User: The target is a restriction endonuclease from Marinobacter: MNEHVYVPIEVALYKELLDRYPGAANSTIQSVIGDFLERTREDFVFEEKRGVYWDKIFLPNGTQIRTKYFNETLVGEIENERIVWRNEEYGSISQMVNTMRGNTSNNAWKVSEVRRPGDSVWYAADRLR

The starting design is a 90-residue minibinder: MLKKLVKELIKILEELMKNPRAKFGAAQLKKVVKEIANDKSLTDDQKLDKIAYYASLFLKKLKKKGFSDKELKALSKVIKKFEKEKKKRQ

This is the structural model for those sequences.
């Protein structure tokens, strides 16, 4: 089964393809686009456009937020534009962090670290603010 | 100030587009930066952070592809200007 979409192409460009590759213009287009996509695969690191904001800070989907509480490291995440920890959704990062820390009252900026997609290290939340 | 920084970043990306190794990534970031800058649902502070985040990812990608610090000086400098402006608004 062949799944195709139709896109306009400039007549002058297509004519050059026909002149250069008689009988193979369409297959040449497919090959060139495939080669381009493979060659540029590493250029699409910023495709995640959805997430939430923590005040001024963009937290894309896939962002992890962690806090250490006693001897335990607790990790929440941004998933589908929601703030999630242990399959529960929270109304704010602060609400999640307070719950993670035994239902205490905390300055989440001071006690949390953040790692957004593409980051290789954890950042203190207070440093991002 | 955001408008000035966005224009500076776009200018740098257009220069990078002259290099085949950076052309398509720079074009994609330019598009994303324009979309963020024109997003009426975001405050200027939110735009600053989102643009700085994407620009930093692009910088990391180019470093991984072997671009020198000299080749990336302008991009690195404008990213630092975005970060500095974010700090001023705290």

Where do they meet?

Expert: Mainly where the binder's second and third helices cover the target's Phe44 to Pro60 stretch and Arg116 to Asp119 loop, a surface mixing aromatic and charged side chains. All structures here, and all verdicts on whether binding rises, falls or holds, come from computation rather than measurement.

User: What do p.Gln46Trp and p.Asp49Phe do together in helix 3?

Expert: They are predicted to impair binding severely. In the parent sequence, binder Gln46 hydrogen-bonds to the target's Asp55 backbone, while binder Asp49 bonds to its Phe58 backbone and forms a salt bridge with its Arg116. The candidate has no reliable placement, perhaps because bulky rings cannot replace those polar links.

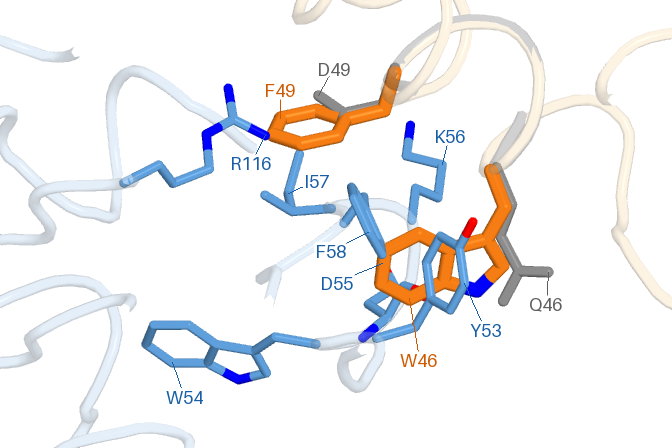
Substitutions p.Gln46Trp and p.Asp49Phe are overlaid on the parent's pose near target Asp55, Phe58 and Arg116, with old side chains gray, new ones orange and target residues blue. The close-ups each come from a single predicted structure, whose polar contacts are dashed; the text goes by what most predictions agree on, which may be fewer bonds.

User: And p.Tyr54His, in the same helix?

Expert: Predicted binding is about unchanged. The binder's tyrosine lies against target Phe46 and hydrogen-bonds to the Glu48 backbone; the smaller histidine touches target Glu47 instead. A new hydrogen bond from binder Lys50 to target Tyr53 may compensate. The parent sequence stays.

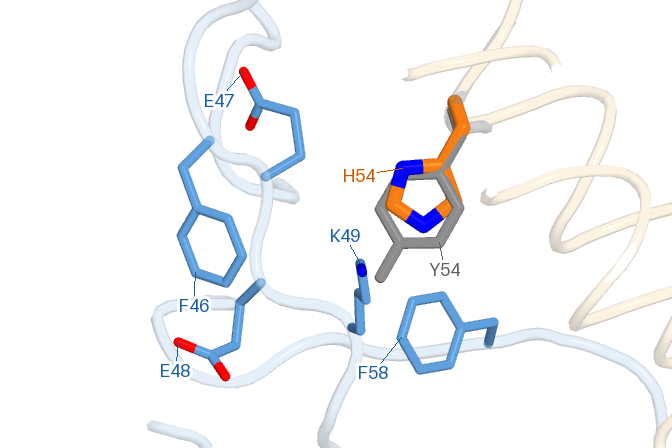
Substitution p.Tyr54His is shown with target Phe46, Glu47 and Glu48.

User: What about p.Asp49Glu with p.Lys61Glu?

Expert: This candidate is far less likely to bind, by the model, and finds no dependable pose. One substitution lengthens the binder's partner for target Arg116. The other puts an acid where lysine meets target Glu42 and Asp43, inviting repulsion. Either could be responsible.

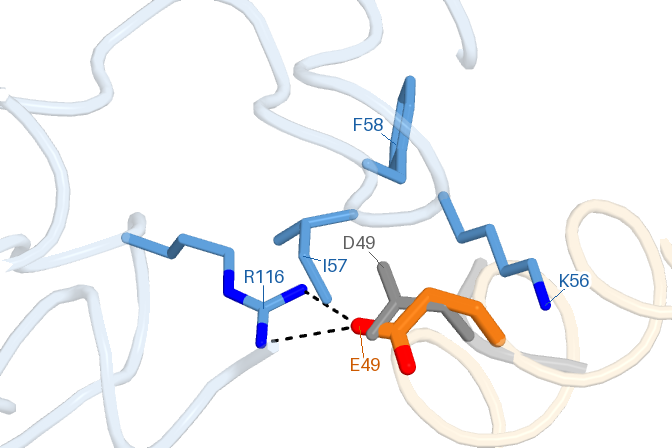
Substitution p.Asp49Glu is shown with target Phe58 and Arg116.

User: How does p.Glu8Ile fare in helix 1?

Expert: It is expected to bind about as well as the parent sequence, which stays. Neither side chain keeps in touch with the target, so trading charge for hydrophobicity probably matters little here.

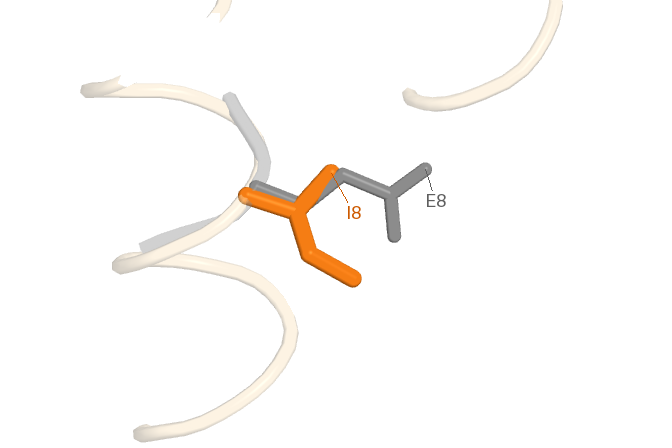
Substitution p.Glu8Ile is shown, with no target residue close enough to draw.

User: And p.Asp49Glu alone?

Expert: A much weaker binder is expected, again without a trustworthy pose. Glutamate keeps the charge but adds a methylene. The inference is that aspartate's short reach lets it engage both the target's Phe58 backbone and its Arg116.

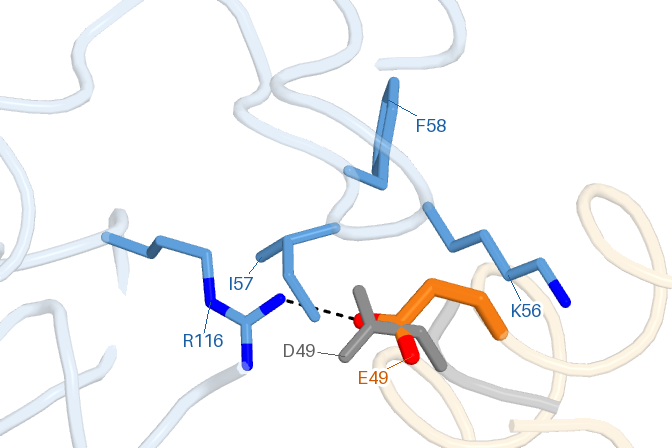
Substitution p.Asp49Glu is shown among target Lys56, Ile57, Phe58 and Arg116.

User: What does p.Gln28Phe do in helix 2?

Expert: It is predicted to leave binding much as it is. The binder's glutamine already rests against target Phe44 and Phe46. The ring adds target Val45, with no evident benefit, and is not kept.

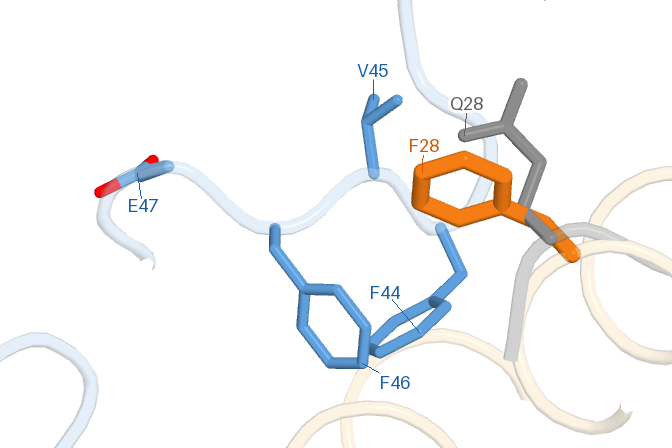
Substitution p.Gln28Phe is shown with target Phe44, Val45 and Phe46.

User: What about p.Gln46Lys with p.Leu57Tyr?

Expert: The pair is predicted to improve binding and becomes the parent sequence. Binder Tyr57 keeps leucine's contact with target Gly118 and also reaches target Phe44. Binder Lys46 gives up target Asp55 and Lys56 but gains a backbone hydrogen bond with target Tyr53. The larger ring plausibly helps, though its effect is not isolated.

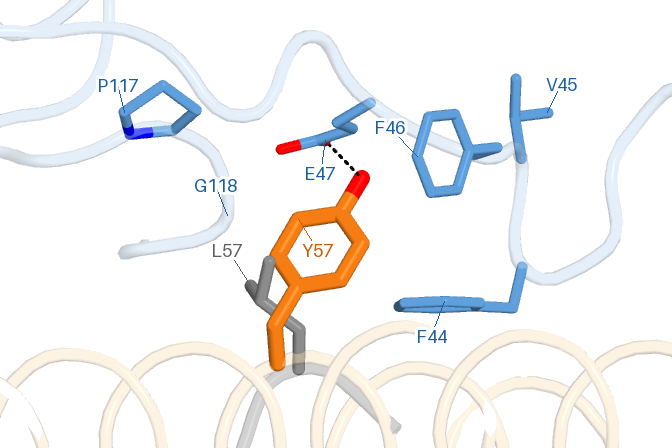
Substitution p.Leu57Tyr is shown with target Phe44, Pro117 and Gly118.

User: And p.Tyr54Phe with p.Lys61Arg?

Expert: By the model, binding is about equally likely, so neither is kept. Lacking the hydroxyl, binder Phe54 loses the bond to the target's Glu48 backbone but lies against its Phe46 and Phe58. Binder Arg61 leaves target Phe44 for a salt bridge with Glu42, while the binder's Asp49 loses its bridge to target Arg116. Gains and losses may cancel.

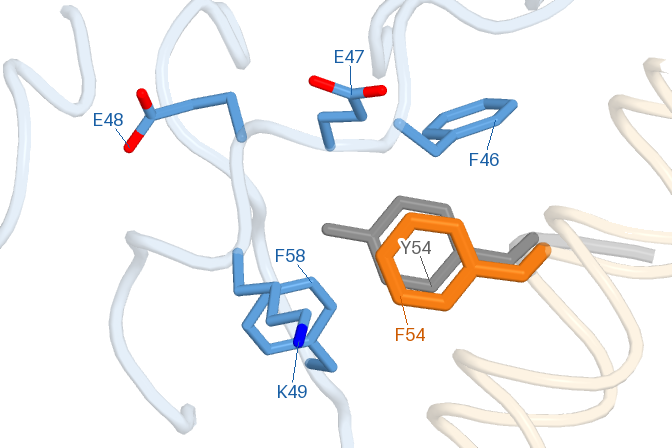
Substitution p.Tyr54Phe is shown with target Phe46, Glu48 and Phe58.

User: How does p.Tyr54His do in this parent sequence?

Expert: Here it is predicted to impair binding. Histidine gives up the target's Glu48 backbone and Phe58 for its Lys49. Binder Tyr57 also loses target Phe44, and the salt bridge to target Arg116 disappears. A substitution tolerated earlier can evidently become costly once its neighbours change.

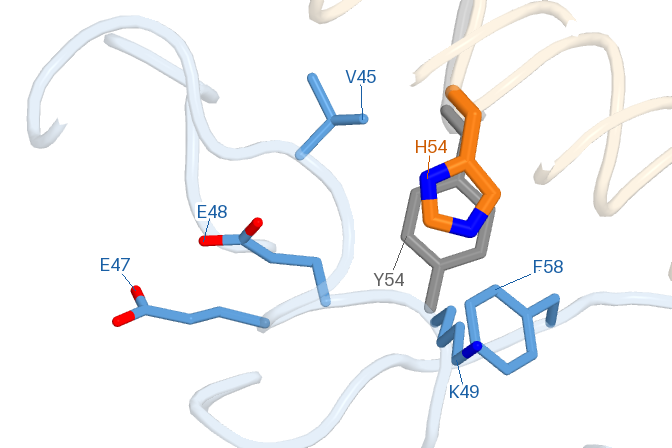
Substitution p.Tyr54His is shown with target Glu48, Lys49 and Phe58.

User: What about p.Glu35Lys with p.Lys46Gln?

Expert: A stronger binder is expected, and both carry forward. Reversing the charge at binder position 35, in helix 2, switches its salt bridge from target Lys49 to Glu48. Restored binder Gln46 regains target Lys56 and the Asp55 backbone while keeping the bond with Tyr53. Either or both could supply the gain.

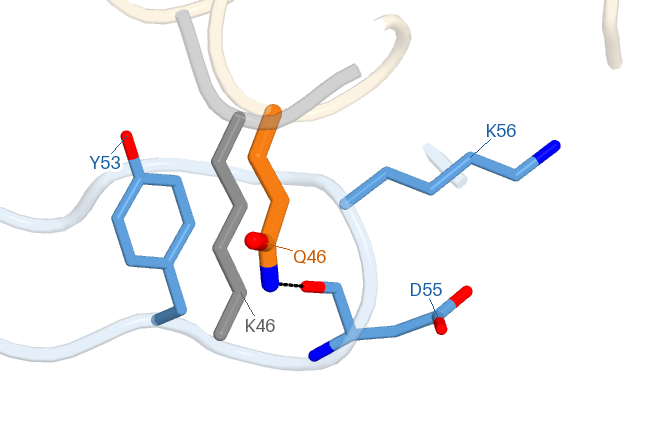
Substitution p.Lys46Gln is shown with target Tyr53, Asp55 and Lys56.

User: And p.Leu59Asn, in helix 3?

Expert: The candidate is more likely to bind, by the model, and becomes the parent sequence. Neither leucine nor the more polar asparagine makes lasting contact with the target, so the contacts do not explain this.

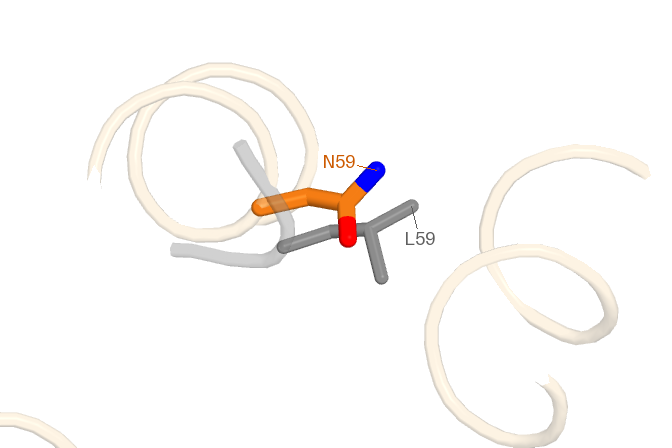
Substitution p.Leu59Asn is shown, with no target residue within drawing range.

User: What do p.Gln28Arg and p.Asp45Glu do?

Expert: They are predicted to impair binding sharply. Binder Arg28 leans on target Phe46, which glutamine only grazes, and binder Glu45, in helix 3, meets target Lys56 just as aspartate does. The binder's terminal Gln90 loses a bond to the target's Arg127 backbone, but these shifts hardly account for so large a drop.

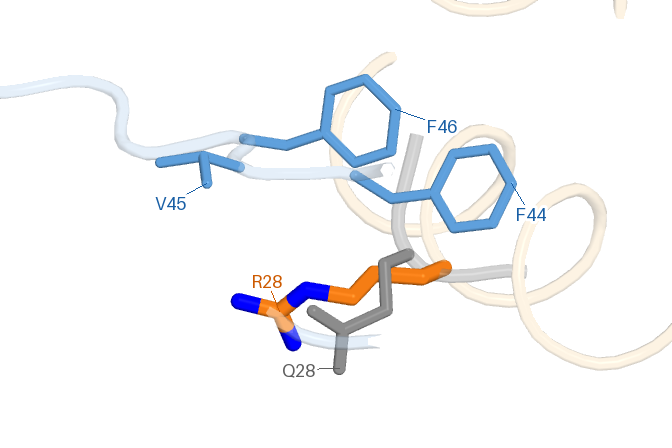
Substitution p.Gln28Arg is shown with target Phe44, Val45 and Phe46.

User: And p.Gln28Glu with p.Gln46Lys?

Expert: This is expected to be a weaker binder. Binder Glu28 sets a charge against the hydrophobic target Phe46, while binder Lys46 again forfeits target Lys56 and the Asp55 backbone. That fits a preference for glutamine at 46 without proving it.

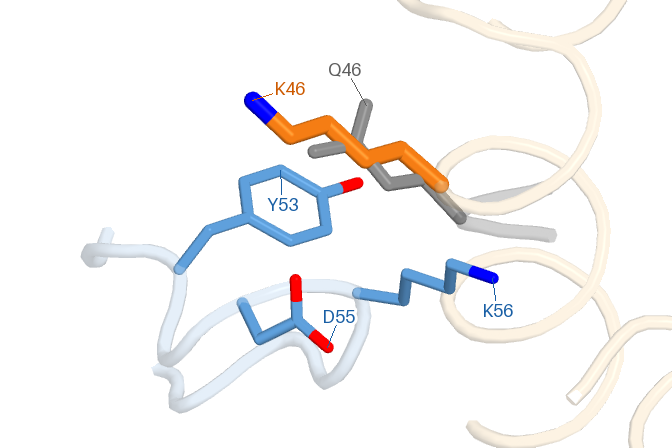
Substitution p.Gln46Lys is shown with target Tyr53, Asp55 and Lys56.

User: How about p.Tyr57Leu with p.Gln90Asn?

Expert: By the model, they make binding less likely. Binder Tyr57 now spans target Lys49, Pro117 and Gly118, of which leucine retains only Gly118. At the binder's C-terminus, asparagine keeps target Arg129 but misses the Arg127 backbone. Both smaller residues seem to lose useful reach.

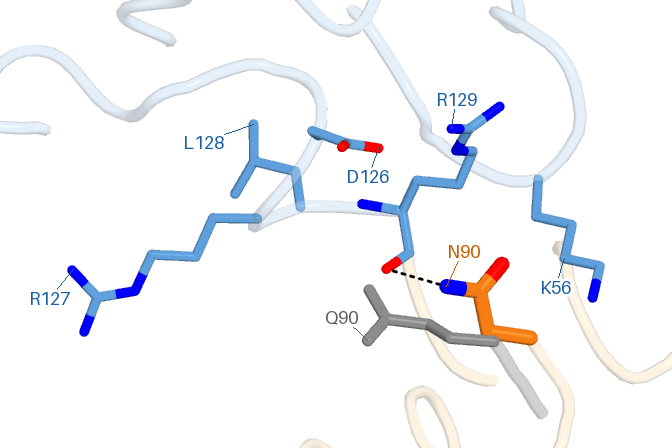
Substitution p.Gln90Asn is shown with target Arg127, Leu128 and Arg129.

User: And p.Lys35Tyr with p.Asp45Asn?

Expert: The prediction is a far weaker binder. Binder Tyr35 still touches target Glu48 but cannot form a salt bridge, and binder Asn45 remains beside target Lys56 without a negative charge. Lost electrostatic attraction is a likely cause, at either position or both.

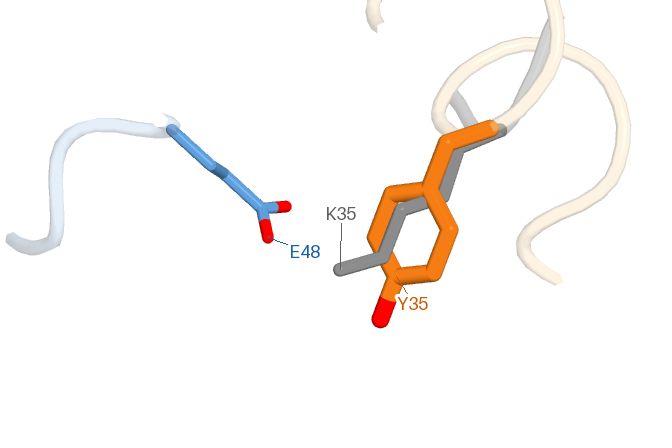
Substitution p.Lys35Tyr is shown with target Glu48.

User: What about p.Asp45Glu with p.Tyr54Phe?

Expert: Together they are predicted to impair binding. Binder Glu45 stays against target Lys56. Binder Phe54 keeps target Phe46 and Phe58 but lacks tyrosine's hydrogen bond, which in this parent sequence goes to the target's Lys49 backbone. The missing hydroxyl may matter, though Glu45 also appears in another weakened candidate.

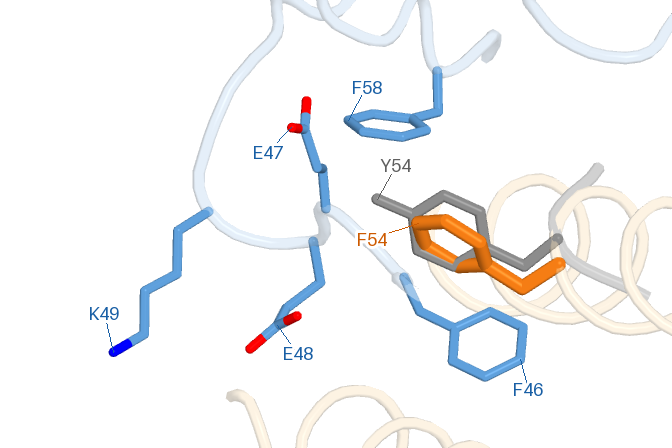
Substitution p.Tyr54Phe is shown with target Phe46, Lys49 and Phe58.

User: What do p.Leu29Glu and p.Val32Ile do in helix 2?

Expert: The candidate is much less likely to bind, by the model. Binder Leu29 and Val32 both cover target Phe46, and neither replacement stays in contact with the target. A carboxylate suits that nonpolar patch poorly, although isoleucine's extra bulk could also contribute.

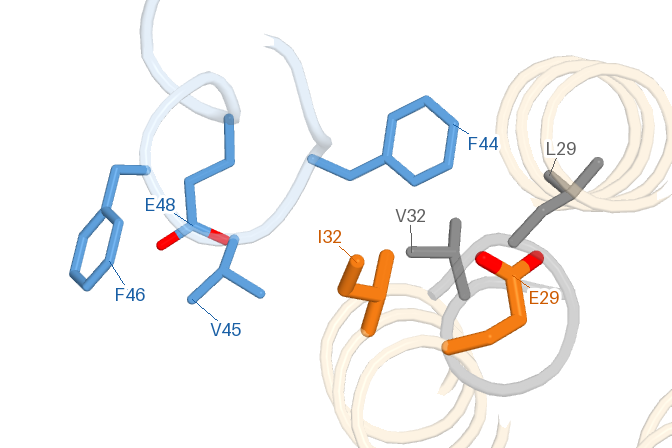
Substitutions p.Val32Ile and p.Leu29Glu are shown with target Phe44, Phe46 and Glu48.

User: And p.Gln28Phe in this parent sequence?

Expert: It is now expected to give a weaker binder. The ring settles against target Phe44 and Phe46, but binder Tyr54 loses contact with target Glu48. Extra aromatic contact helps in neither background, and here it may disturb the neighbouring fit.

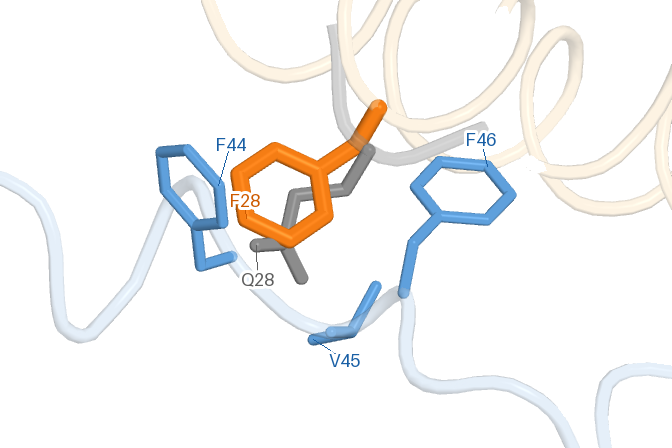
Substitution p.Gln28Phe is shown beside target Phe44, Val45 and Phe46.

User: What about p.Leu42His with p.Tyr54Gly?

Expert: They are predicted to impair binding. Binder His42, in the loop before helix 3, keeps leucine's contact with target Tyr53. Binder Gly54 only brushes target Phe46, abandoning Glu48, Lys49 and Phe58. Losing the ring, along with glycine's poor helix propensity, is the likelier cause, though untested alone.

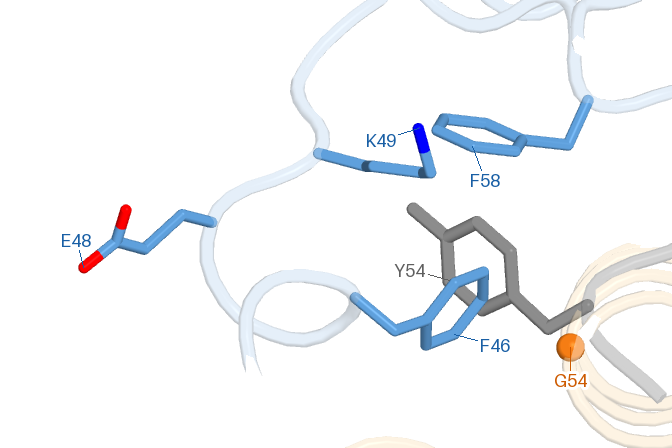
Substitution p.Tyr54Gly is shown with target Phe46, Glu48, Lys49 and Phe58.

User: Which design comes out best overall?

Expert: The one carrying p.Glu35Lys, p.Leu57Tyr and p.Leu59Asn, with its original Gln46 restored. It is expected to be a much stronger binder than the start, and its interface is predicted with confidence.

Its sequence is: MLKKLVKELIKILEELMKNPRAKFGAAQLKKVVKKIANDKSLTDDQKLDKIAYYASYFNKKLKKKGFSDKELKALSKVIKKFEKEKKKRQ

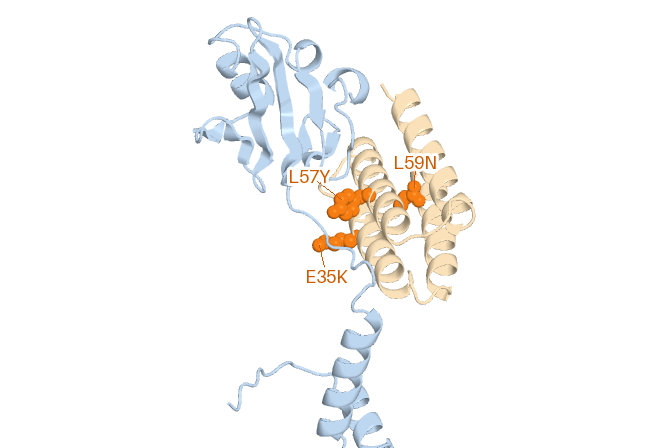
The final complex shows the target in pale blue, the binder in pale orange and side chains that differ from the start as orange spheres.

User: What does this target want from a binder?

Expert: The predictions favor an interface centred on helix 3. The clearest requirement is a short acid, binder Asp49, joining the target's Phe58 backbone and Arg116. Binder Tyr54 and Tyr57 supply broad rings, the first across target Phe46 and Phe58 and the second against Pro117 and Gly118.

Mostly from paired substitutions, the predictions also favor the binder's nonpolar Leu29 and Val32 over target Phe46, its positive Lys35 opposite target Glu48, and its Asp45 beside target Lys56. Binder Gln46 and Gln90 offer hydrogen bonds to the target's backbone, and binder Asn59 is preferred for reasons the contacts leave open.

On the binder, they argue against lengthening Asp49, shrinking the rings at 54 and 57, neutralizing the charges at 35 and 45, or placing charge or extra bulk at 28, 29 and 32, beside the target's Phe46.